Mutations in a minibinder against an archaeal GRAM domain

An exposed stretch of β-sheet asks a binder to pair with backbone groups, cover nonpolar side chains and accommodate nearby charges all at once. The site considered here, on a GRAM domain-containing protein from Thermoplasmata, combines strands with loops bearing both hydrophobic and basic residues. Every structure and every effect on binding below is a prediction, presumably a reasonable guess, and none has been measured.

Target sequence: MIELEKGERVMLEKSANLRGAHRKVPGTLTITNRKLHFIPFLSHRSVTVCMEDIAGVEFVNGLIKKMKVTTEDREYVFSIREAAHVVSLVKALIGSPQDL

Starting binder, 82 residues: SDESDLKITVTDKDDKDDKEYDWLVLDPKKDKDGNVTATIFIVGAPIGTLVEVKATADGYDDLKVEKKVKKDGILKFKMKKN

Computed backbone of the complex, before any changes:
Amino acid sequence: MIELEKGERVMLEKSANLRGAHRKVPGTLTITNRKLHFIPFLSHRSVTVCMEDIAGVEFVNGLIKKMKVTTEDREYVFSIREAAHVVSLVKALIGSPQDL
Amino acid sequence: SDESDLKITVTDKDDKDDKEYDWLVLDPKKDKDGNVTATIFIVGAPIGTLVEVKATADGYDDLKVEKKVKKDGILKFKMKKN
Repeated sequence: MIELEKGERVMLEKSANLRGAHRKVPGTLTITNRKLHFIPFLSHRSVTVCMEDIAGVEFVNGLIKKMKVTTEDREYVFSIREAAHVVSLVKALIGSPQDL
Repeated sequence: SDESDLKITVTDKDDKDDKEYDWLVLDPKKDKDGNVTATIFIVGAPIGTLVEVKATADGYDDLKVEKKVKKDGILKFKMKKN
């Protein structure tokens, strides 16, 4: 269960696999206007990445389309359906540099 | 401890070199008795491929099912709490 702050809205909720050290971790990814929140299935632990901590978001093509989220400390790789759309959403939420 | 949550593998049963397929768990549900139902979407296996889906988690009976991949790549499963 995700707890939302005042003014926080859920933008998208999808099943995803988070890449782990040795195995893929199935769970639910919730994207709000403030954060990415991943809850592994059958787990009490969650992973939270605040939008302000995201340094990069990339679409990774392949048999399963993926979203790679980079912070100062690590990378988070989510296998997720419609990953290109999800990447576009996260980029919009973090205010990706528009300077082309 | 941390890696004892749900573990899933999907393997190709035809003359295997331990070939594994990627997957996503969709619509997971836990009933009031603690049993788990969900669907699994199997990715990259050609239609007609015989796959084995194995699922394990602490506190649940092991699950092992063999099925041929259909067009939608979806298999429902249920894990019983032991």

Each mutant is compared with the parent sequence, the best design up to that point. Mutations are always in the binder.

Changing leucine 6 to alanine and valine 36 to phenylalanine gives what is expected to be a weaker binder. In the parent, Leu6 in the N-terminal loop lies against target Pro26 and Phe41, and Val36 in strand 3 meets target Phe41 and Leu42. The mutant cannot be placed reliably. Shrinking one side chain and enlarging the other may spoil the fit to this nonpolar patch.

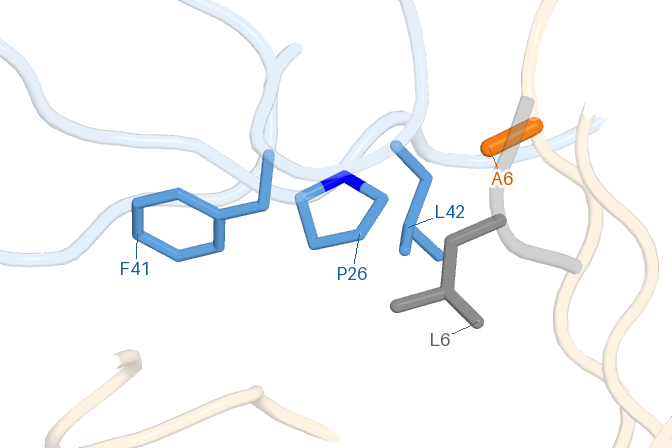
Leucine 6 to alanine near target Pro26, Phe41 and Leu42, with the old side chain gray, the new one orange and target residues blue. In every panel, a dashed line is a polar contact in that particular model; a bond that most other predictions lack is treated as absent in the text.

With proline 28 to isoleucine and threonine 39 to isoleucine, the design is predicted to bind far better, and it becomes the parent sequence. Residue 28, in strand 2, contacts target Phe41 before and after, while residue 39, in strand 3, has no lasting contact either way. Binder Leu24 moves from target Ala16 and Asn17 to Ile64, binder Val25 gains target Ser15 and Ala16, and binder Asp2 loses its salt bridge to target Arg45. Replacing proline restores a backbone NH and may let strand 2 settle better, although neither mutation is tested alone.

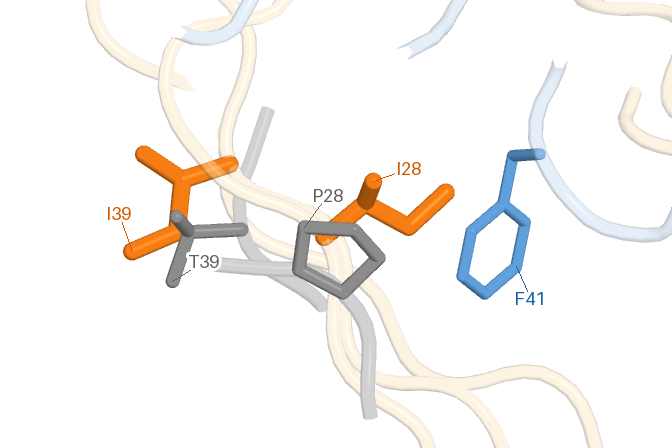
Proline 28 to isoleucine and threonine 39 to isoleucine, with target Phe41.

Glutamate 3 to aspartate with leucine 24 to methionine leaves predicted binding about the same, so the parent stays. Loop residue 3 gives up a faint contact with target Ser43. In strand 2, Met24 keeps the leucine's contacts with target Ile64, Ser79 and Ile80 and also reaches Arg81, suggesting room for a flexible aliphatic chain.

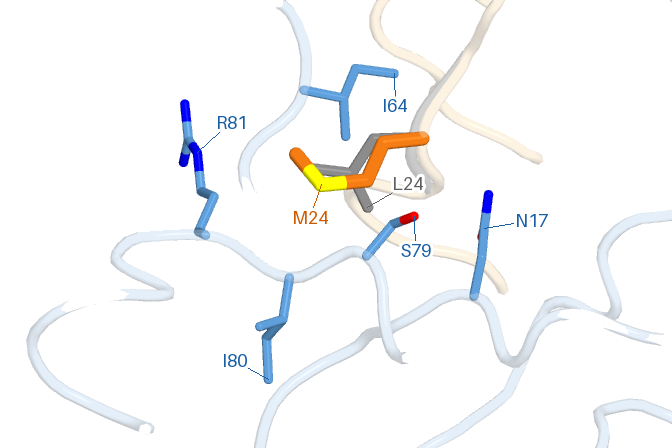
Leucine 24 to methionine among target Asn17, Ile64, Ser79, Ile80 and Arg81.

Aspartate 2 to serine with isoleucine 28 to proline is predicted to impair binding greatly. No dependable pose emerges. Since Asp2, in the N-terminal loop, has no stable contact in the parent, whereas Ile28 rests on target Phe41, the return of proline to strand 2 is the likelier cause.

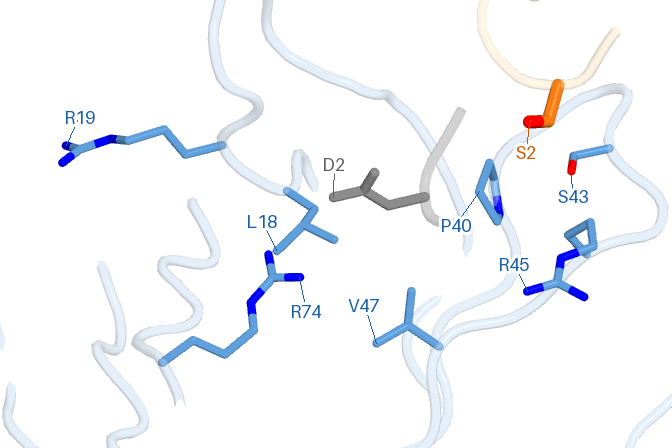
Aspartate 2 to serine, laid onto the parent's pose, near target Pro40, Ser43 and Arg45.

The mutant combining glutamate 3 to aspartate, phenylalanine 41 to arginine and valine 69 to glutamine is expected to be a much stronger binder and is carried forward. Asp3 grazes target His44 and Arg45 as well as Ser43. Binder residue 41, in strand 3, goes from no steady contact to brushing target Arg81, and residue 69, in strand 5, has no steady contact in either form. These marginal contacts do not explain the gain.

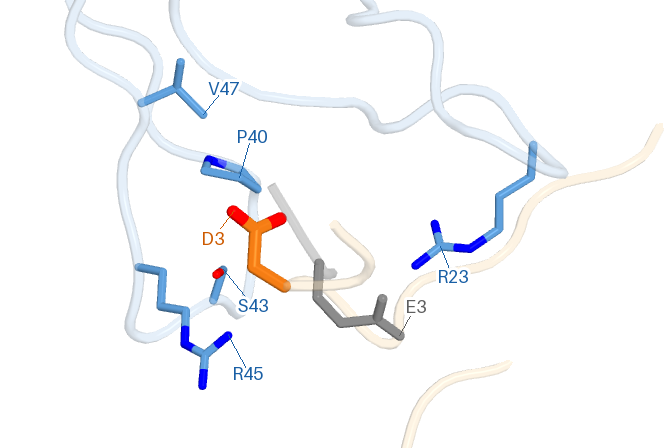
Glutamate 3 to aspartate near target Pro40, Ser43 and Arg45.

Together, lysine 7 to asparagine, leucine 24 to tyrosine and aspartate 27 to glutamate are predicted to impair binding severely. Residue 7, in strand 1, all but loses target Arg23, while residue 27, in strand 2, still only skims target Ser15. Tyr24 retains target Ile64 but not Ser79 or Ile80, and binder Leu26 loses target Arg81. A rigid ring may fit poorly where leucine and methionine are accepted.

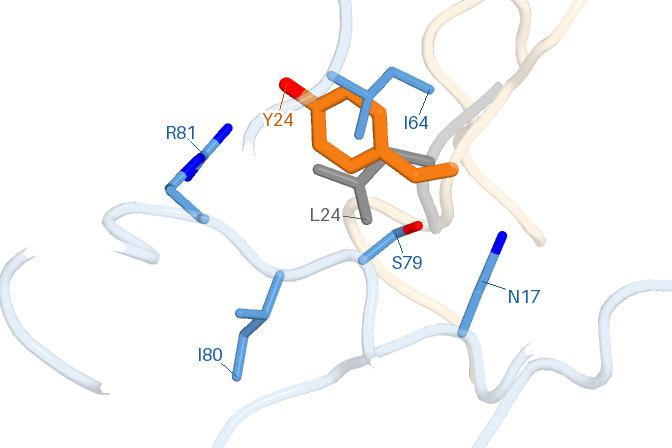
Leucine 24 to tyrosine among target Ile64, Ser79, Ile80 and Arg81.

A mutant with aspartate 3 to serine, leucine 6 to glutamine and valine 25 to leucine is predicted to bind worse. Ser3 loses the aspartate's light contacts, and Gln6 trades target Pro26 for Leu42 and hydrogen bonds to Arg23 and Lys24. In strand 2, Leu25 preserves the valine's packing on target Ser15, Ala16 and Pro26 and its backbone bond to Asn17. However, binder Lys7 leaves target Arg23, and binder Trp23 loses target Pro26 and its own backbone bond to Asn17. New contacts, including a salt bridge from binder Asp22 to target Arg19, apparently do not compensate.

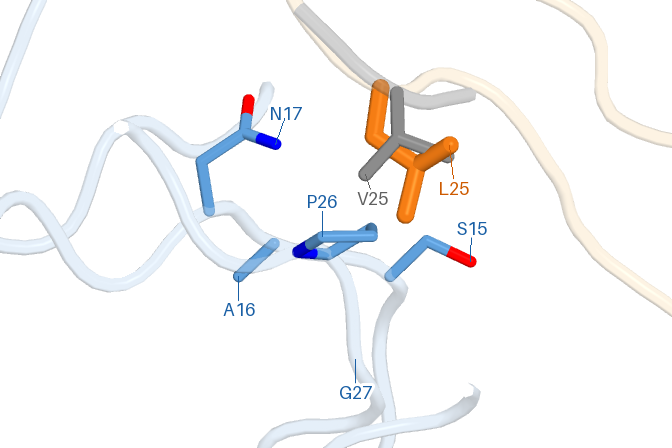
Valine 25 to leucine beside target Ser15, Ala16, Asn17 and Pro26.

Aspartate 22 to alanine with valine 36 to proline is expected to yield a weaker binder. Residue 22, in the loop before strand 2, still touches target Ile64 but forfeits its salt bridge to target Lys24. Pro36 adds target Leu42 to the valine's contact with Phe41, and binder Lys30 also meets that ring. The lost charge pair or a proline within strand 3 could outweigh this extra packing.

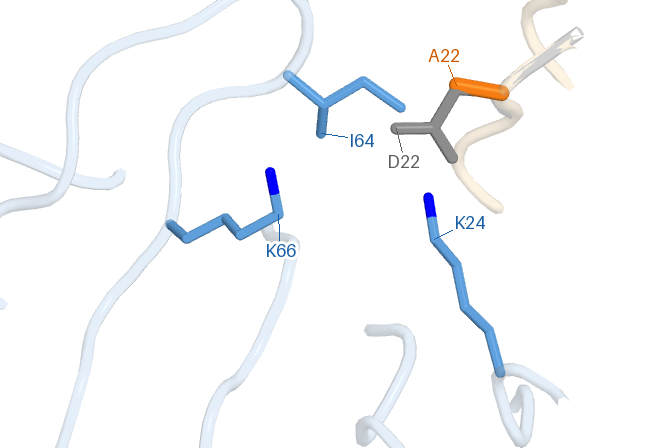
Aspartate 22 to alanine near target Lys24, Ile64 and Lys66.

When aspartate 3 to threonine accompanies aspartate 22 to tyrosine, the design is predicted to bind far worse. Thr3 no longer brushes the target loop from Ser43 to Arg45. Tyr22 keeps target Ile64 without the salt bridge, binder Trp23 loses its backbone bond to target Lys24, and binder Val43 leaves target Leu63. Bulk seems a poor substitute for charge here.

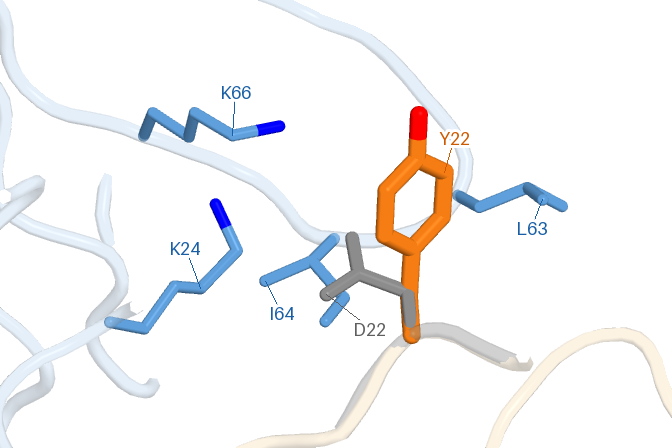
Aspartate 22 to tyrosine near target Lys24, Leu63, Ile64 and Lys66.

Aspartate 3 to serine, leucine 6 to alanine and leucine 26 to lysine produce what is expected to be a much weaker binder. Ser3 grazes only target Ser43, and Ala6 exchanges target Pro26 for Leu42 and a backbone bond to Arg23. In strand 2, Leu26 lies against target Arg81, whereas Lys26 brings a positive charge close to it, plausibly turning packing into repulsion.

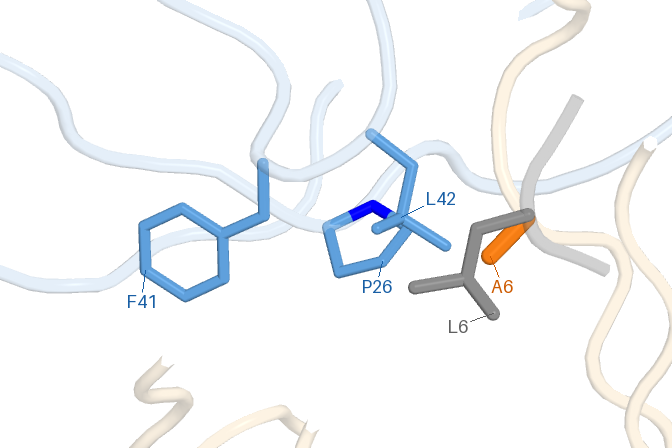
Leucine 6 to alanine beside target Pro26, Phe41 and Leu42.

The set of aspartate 3 to asparagine, leucine 26 to valine and arginine 41 to threonine is predicted to impair binding sharply. Asn3 and Thr41 lose the faint contacts of their predecessors. Val26 makes a backbone hydrogen bond to target Arg81 in place of leucine's packing, and may be too short to cover that side chain.

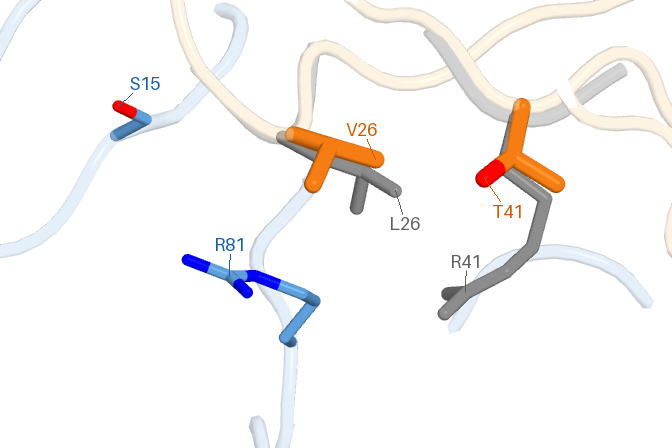
Leucine 26 to valine and arginine 41 to threonine, with target Ser15 and Arg81.

Aspartate 5 to threonine with lysine 7 to glutamate is predicted to improve binding, and this mutant is the new parent sequence. Loop residue 5 drops its slight contacts with target Arg23 and Leu42. Glu7 lies along target Arg23 as the lysine does, but adds a salt bridge. Binder Asp2 now meets target Pro40, and binder Asp3 hydrogen-bonds to target Ser43. The charge reversal is a natural explanation, though it is not isolated.

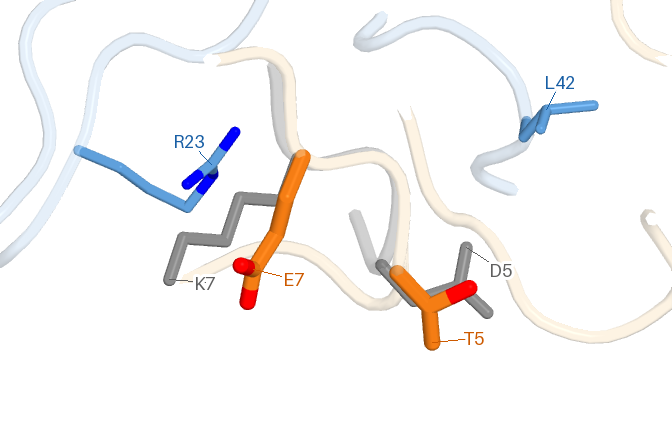
Aspartate 5 to threonine and lysine 7 to glutamate, with target Arg23 and Leu42.

With aspartate 3 to asparagine and aspartate 22 to asparagine, the design is predicted to bind much worse. Asn3 keeps the hydrogen bond to target Ser43 and the contact with Arg45 but loses His44. Asn22 stays on target Ile64 and offers Lys24 a hydrogen bond instead of a salt bridge. Because the shapes barely change, negative charge probably matters at one or both positions.

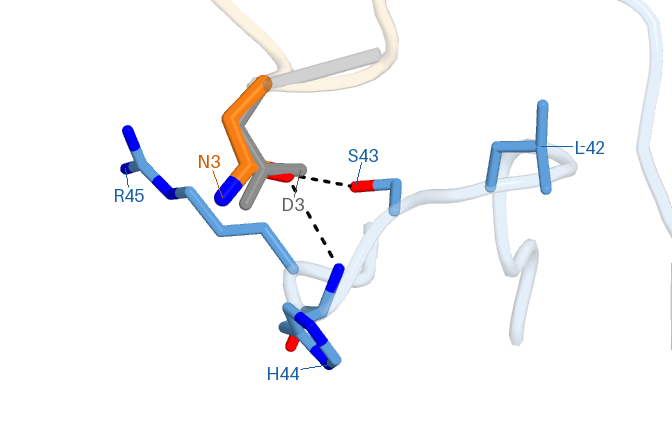
Aspartate 3 to asparagine beside target Ser43, His44 and Arg45.

Glutamate 7 to glutamine, aspartate 27 to leucine and lysine 30 to valine make for an expected weaker binder. Gln7 touches target Arg23 without the salt bridge, and binder Asp2 leaves target Pro40. In strand 2, residue 27 remains at the fringe of target Ser15, while Val30 firms up a glancing contact with target Phe41. The added nonpolar contact seems not to repay these losses.

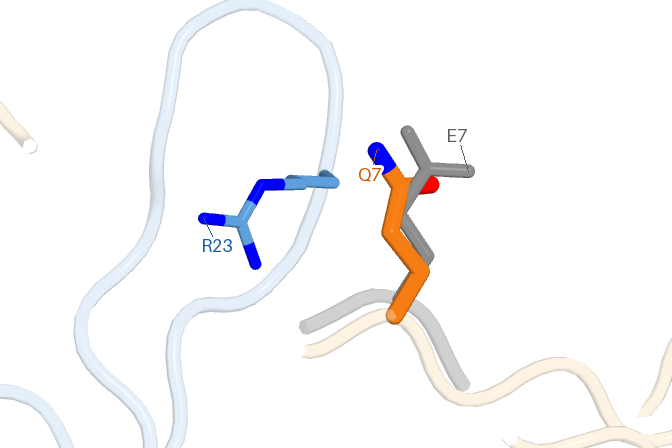
Glutamate 7 to glutamine beside target Arg23.

Leucine 24 to phenylalanine, valine 25 to phenylalanine and leucine 26 to alanine are predicted to impair binding heavily. Phe24, like tyrosine, retains only target Ile64. Phe25 keeps target Pro26 but loses Ser15, Ala16 and the backbone bond to Asn17. Ala26 hardly reaches target Arg81 and loses the backbone bond to Ser15. These changes in size probably disrupt the pairing of strand 2 with the target.

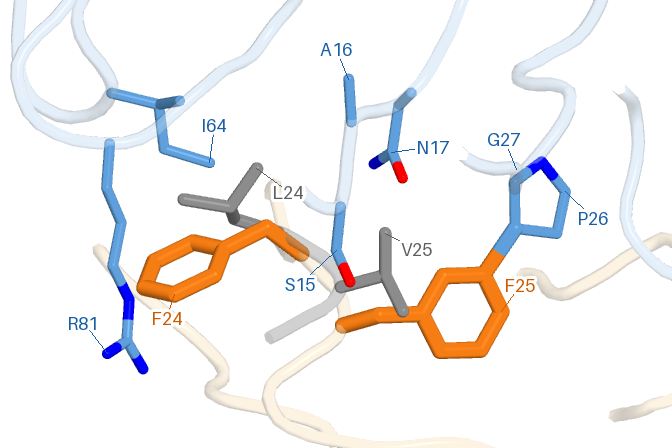
Valine 25 to phenylalanine and leucine 24 to phenylalanine, near target Ser15, Asn17, Pro26 and Ile64.

The mutant carrying glutamate 7 to leucine and aspartate 22 to serine is predicted to bind worse. Leu7 still contacts target Arg23 and Ser22 still contacts target Ile64, but the salt bridges to Arg23 and Lys24 are gone, suggesting that packing alone is insufficient.

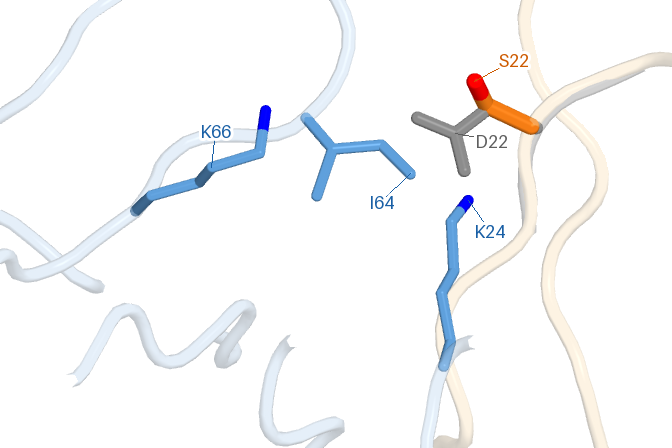
Aspartate 22 to serine near target Lys24, Ile64 and Lys66.

Glutamate 7 to aspartate with tryptophan 23 to phenylalanine is expected to give a far weaker binder. Asp7 touches target Arg23 but forms no salt bridge, perhaps for lack of reach. In strand 2, Trp23 spans target Asn17, Lys24 and Pro26, with backbone bonds to Asn17 and Lys24, whereas the smaller Phe23 only rests on Lys24. The binder's N-terminal loop also loses backbone bonds to target Phe41 and Arg23.

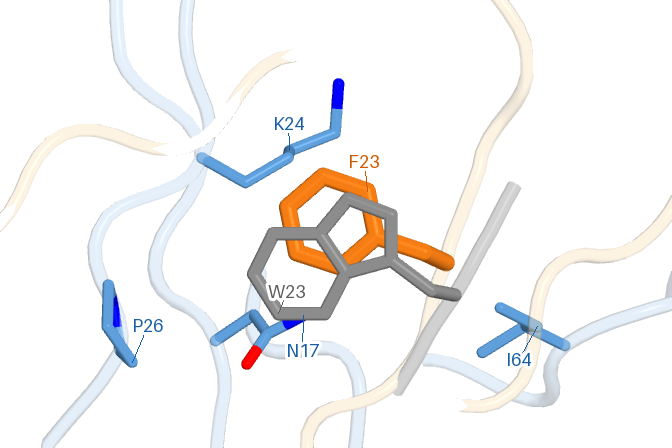
Tryptophan 23 to phenylalanine among target Asn17, Lys24, Pro26 and Ile64.

The best design overall carries Asp3, Thr5, Glu7, Ile28, Ile39, Arg41 and Gln69. It is predicted to bind far better than the starting binder, with a confidently modelled interface.

Final sequence: SDDSTLEITVTDKDDKDDKEYDWLVLDIKKDKDGNVTAIIRIVGAPIGTLVEVKATADGYDDLKVEKKQKKDGILKFKMKKN

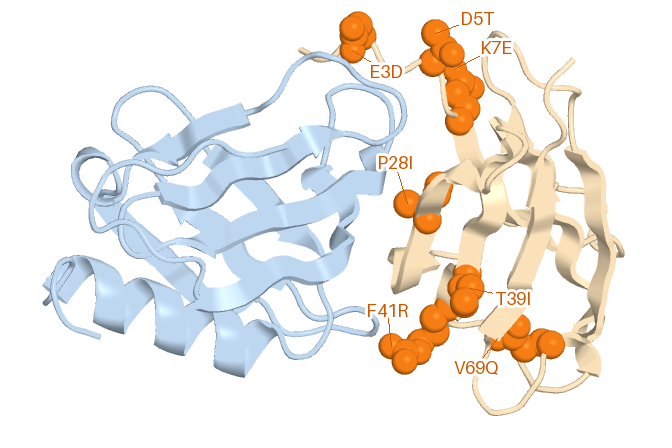
The final complex, with the target pale blue, the binder pale orange and side chains that differ from the start as orange spheres.

The predictions favor a binder whose strand 2 pairs with target Ser15, Asn17 and Lys24 through backbone hydrogen bonds. Along it they favor tryptophan at 23 over target Pro26, leucine or methionine at 24 against target Ile64 and Ile80, valine at 25 by target Ala16, and leucine at 26 against target Arg81. Binder Leu6, Ile28 and Val36 cover target Phe41. Around this core, the favored side chains are acidic: aspartate at 22 for target Lys24, glutamate at 7 for target Arg23, and aspartate at 3 for the target loop from Ser43 to Arg45.

The predictions disfavor neutralizing those acids, proline at 28 or 36, aromatic rings at 24 or 25, smaller residues at 23 or 26, and positive charge at 7 or 26. Because the mutations come in groups, these preferences are inferences, best supported where several mutants agree.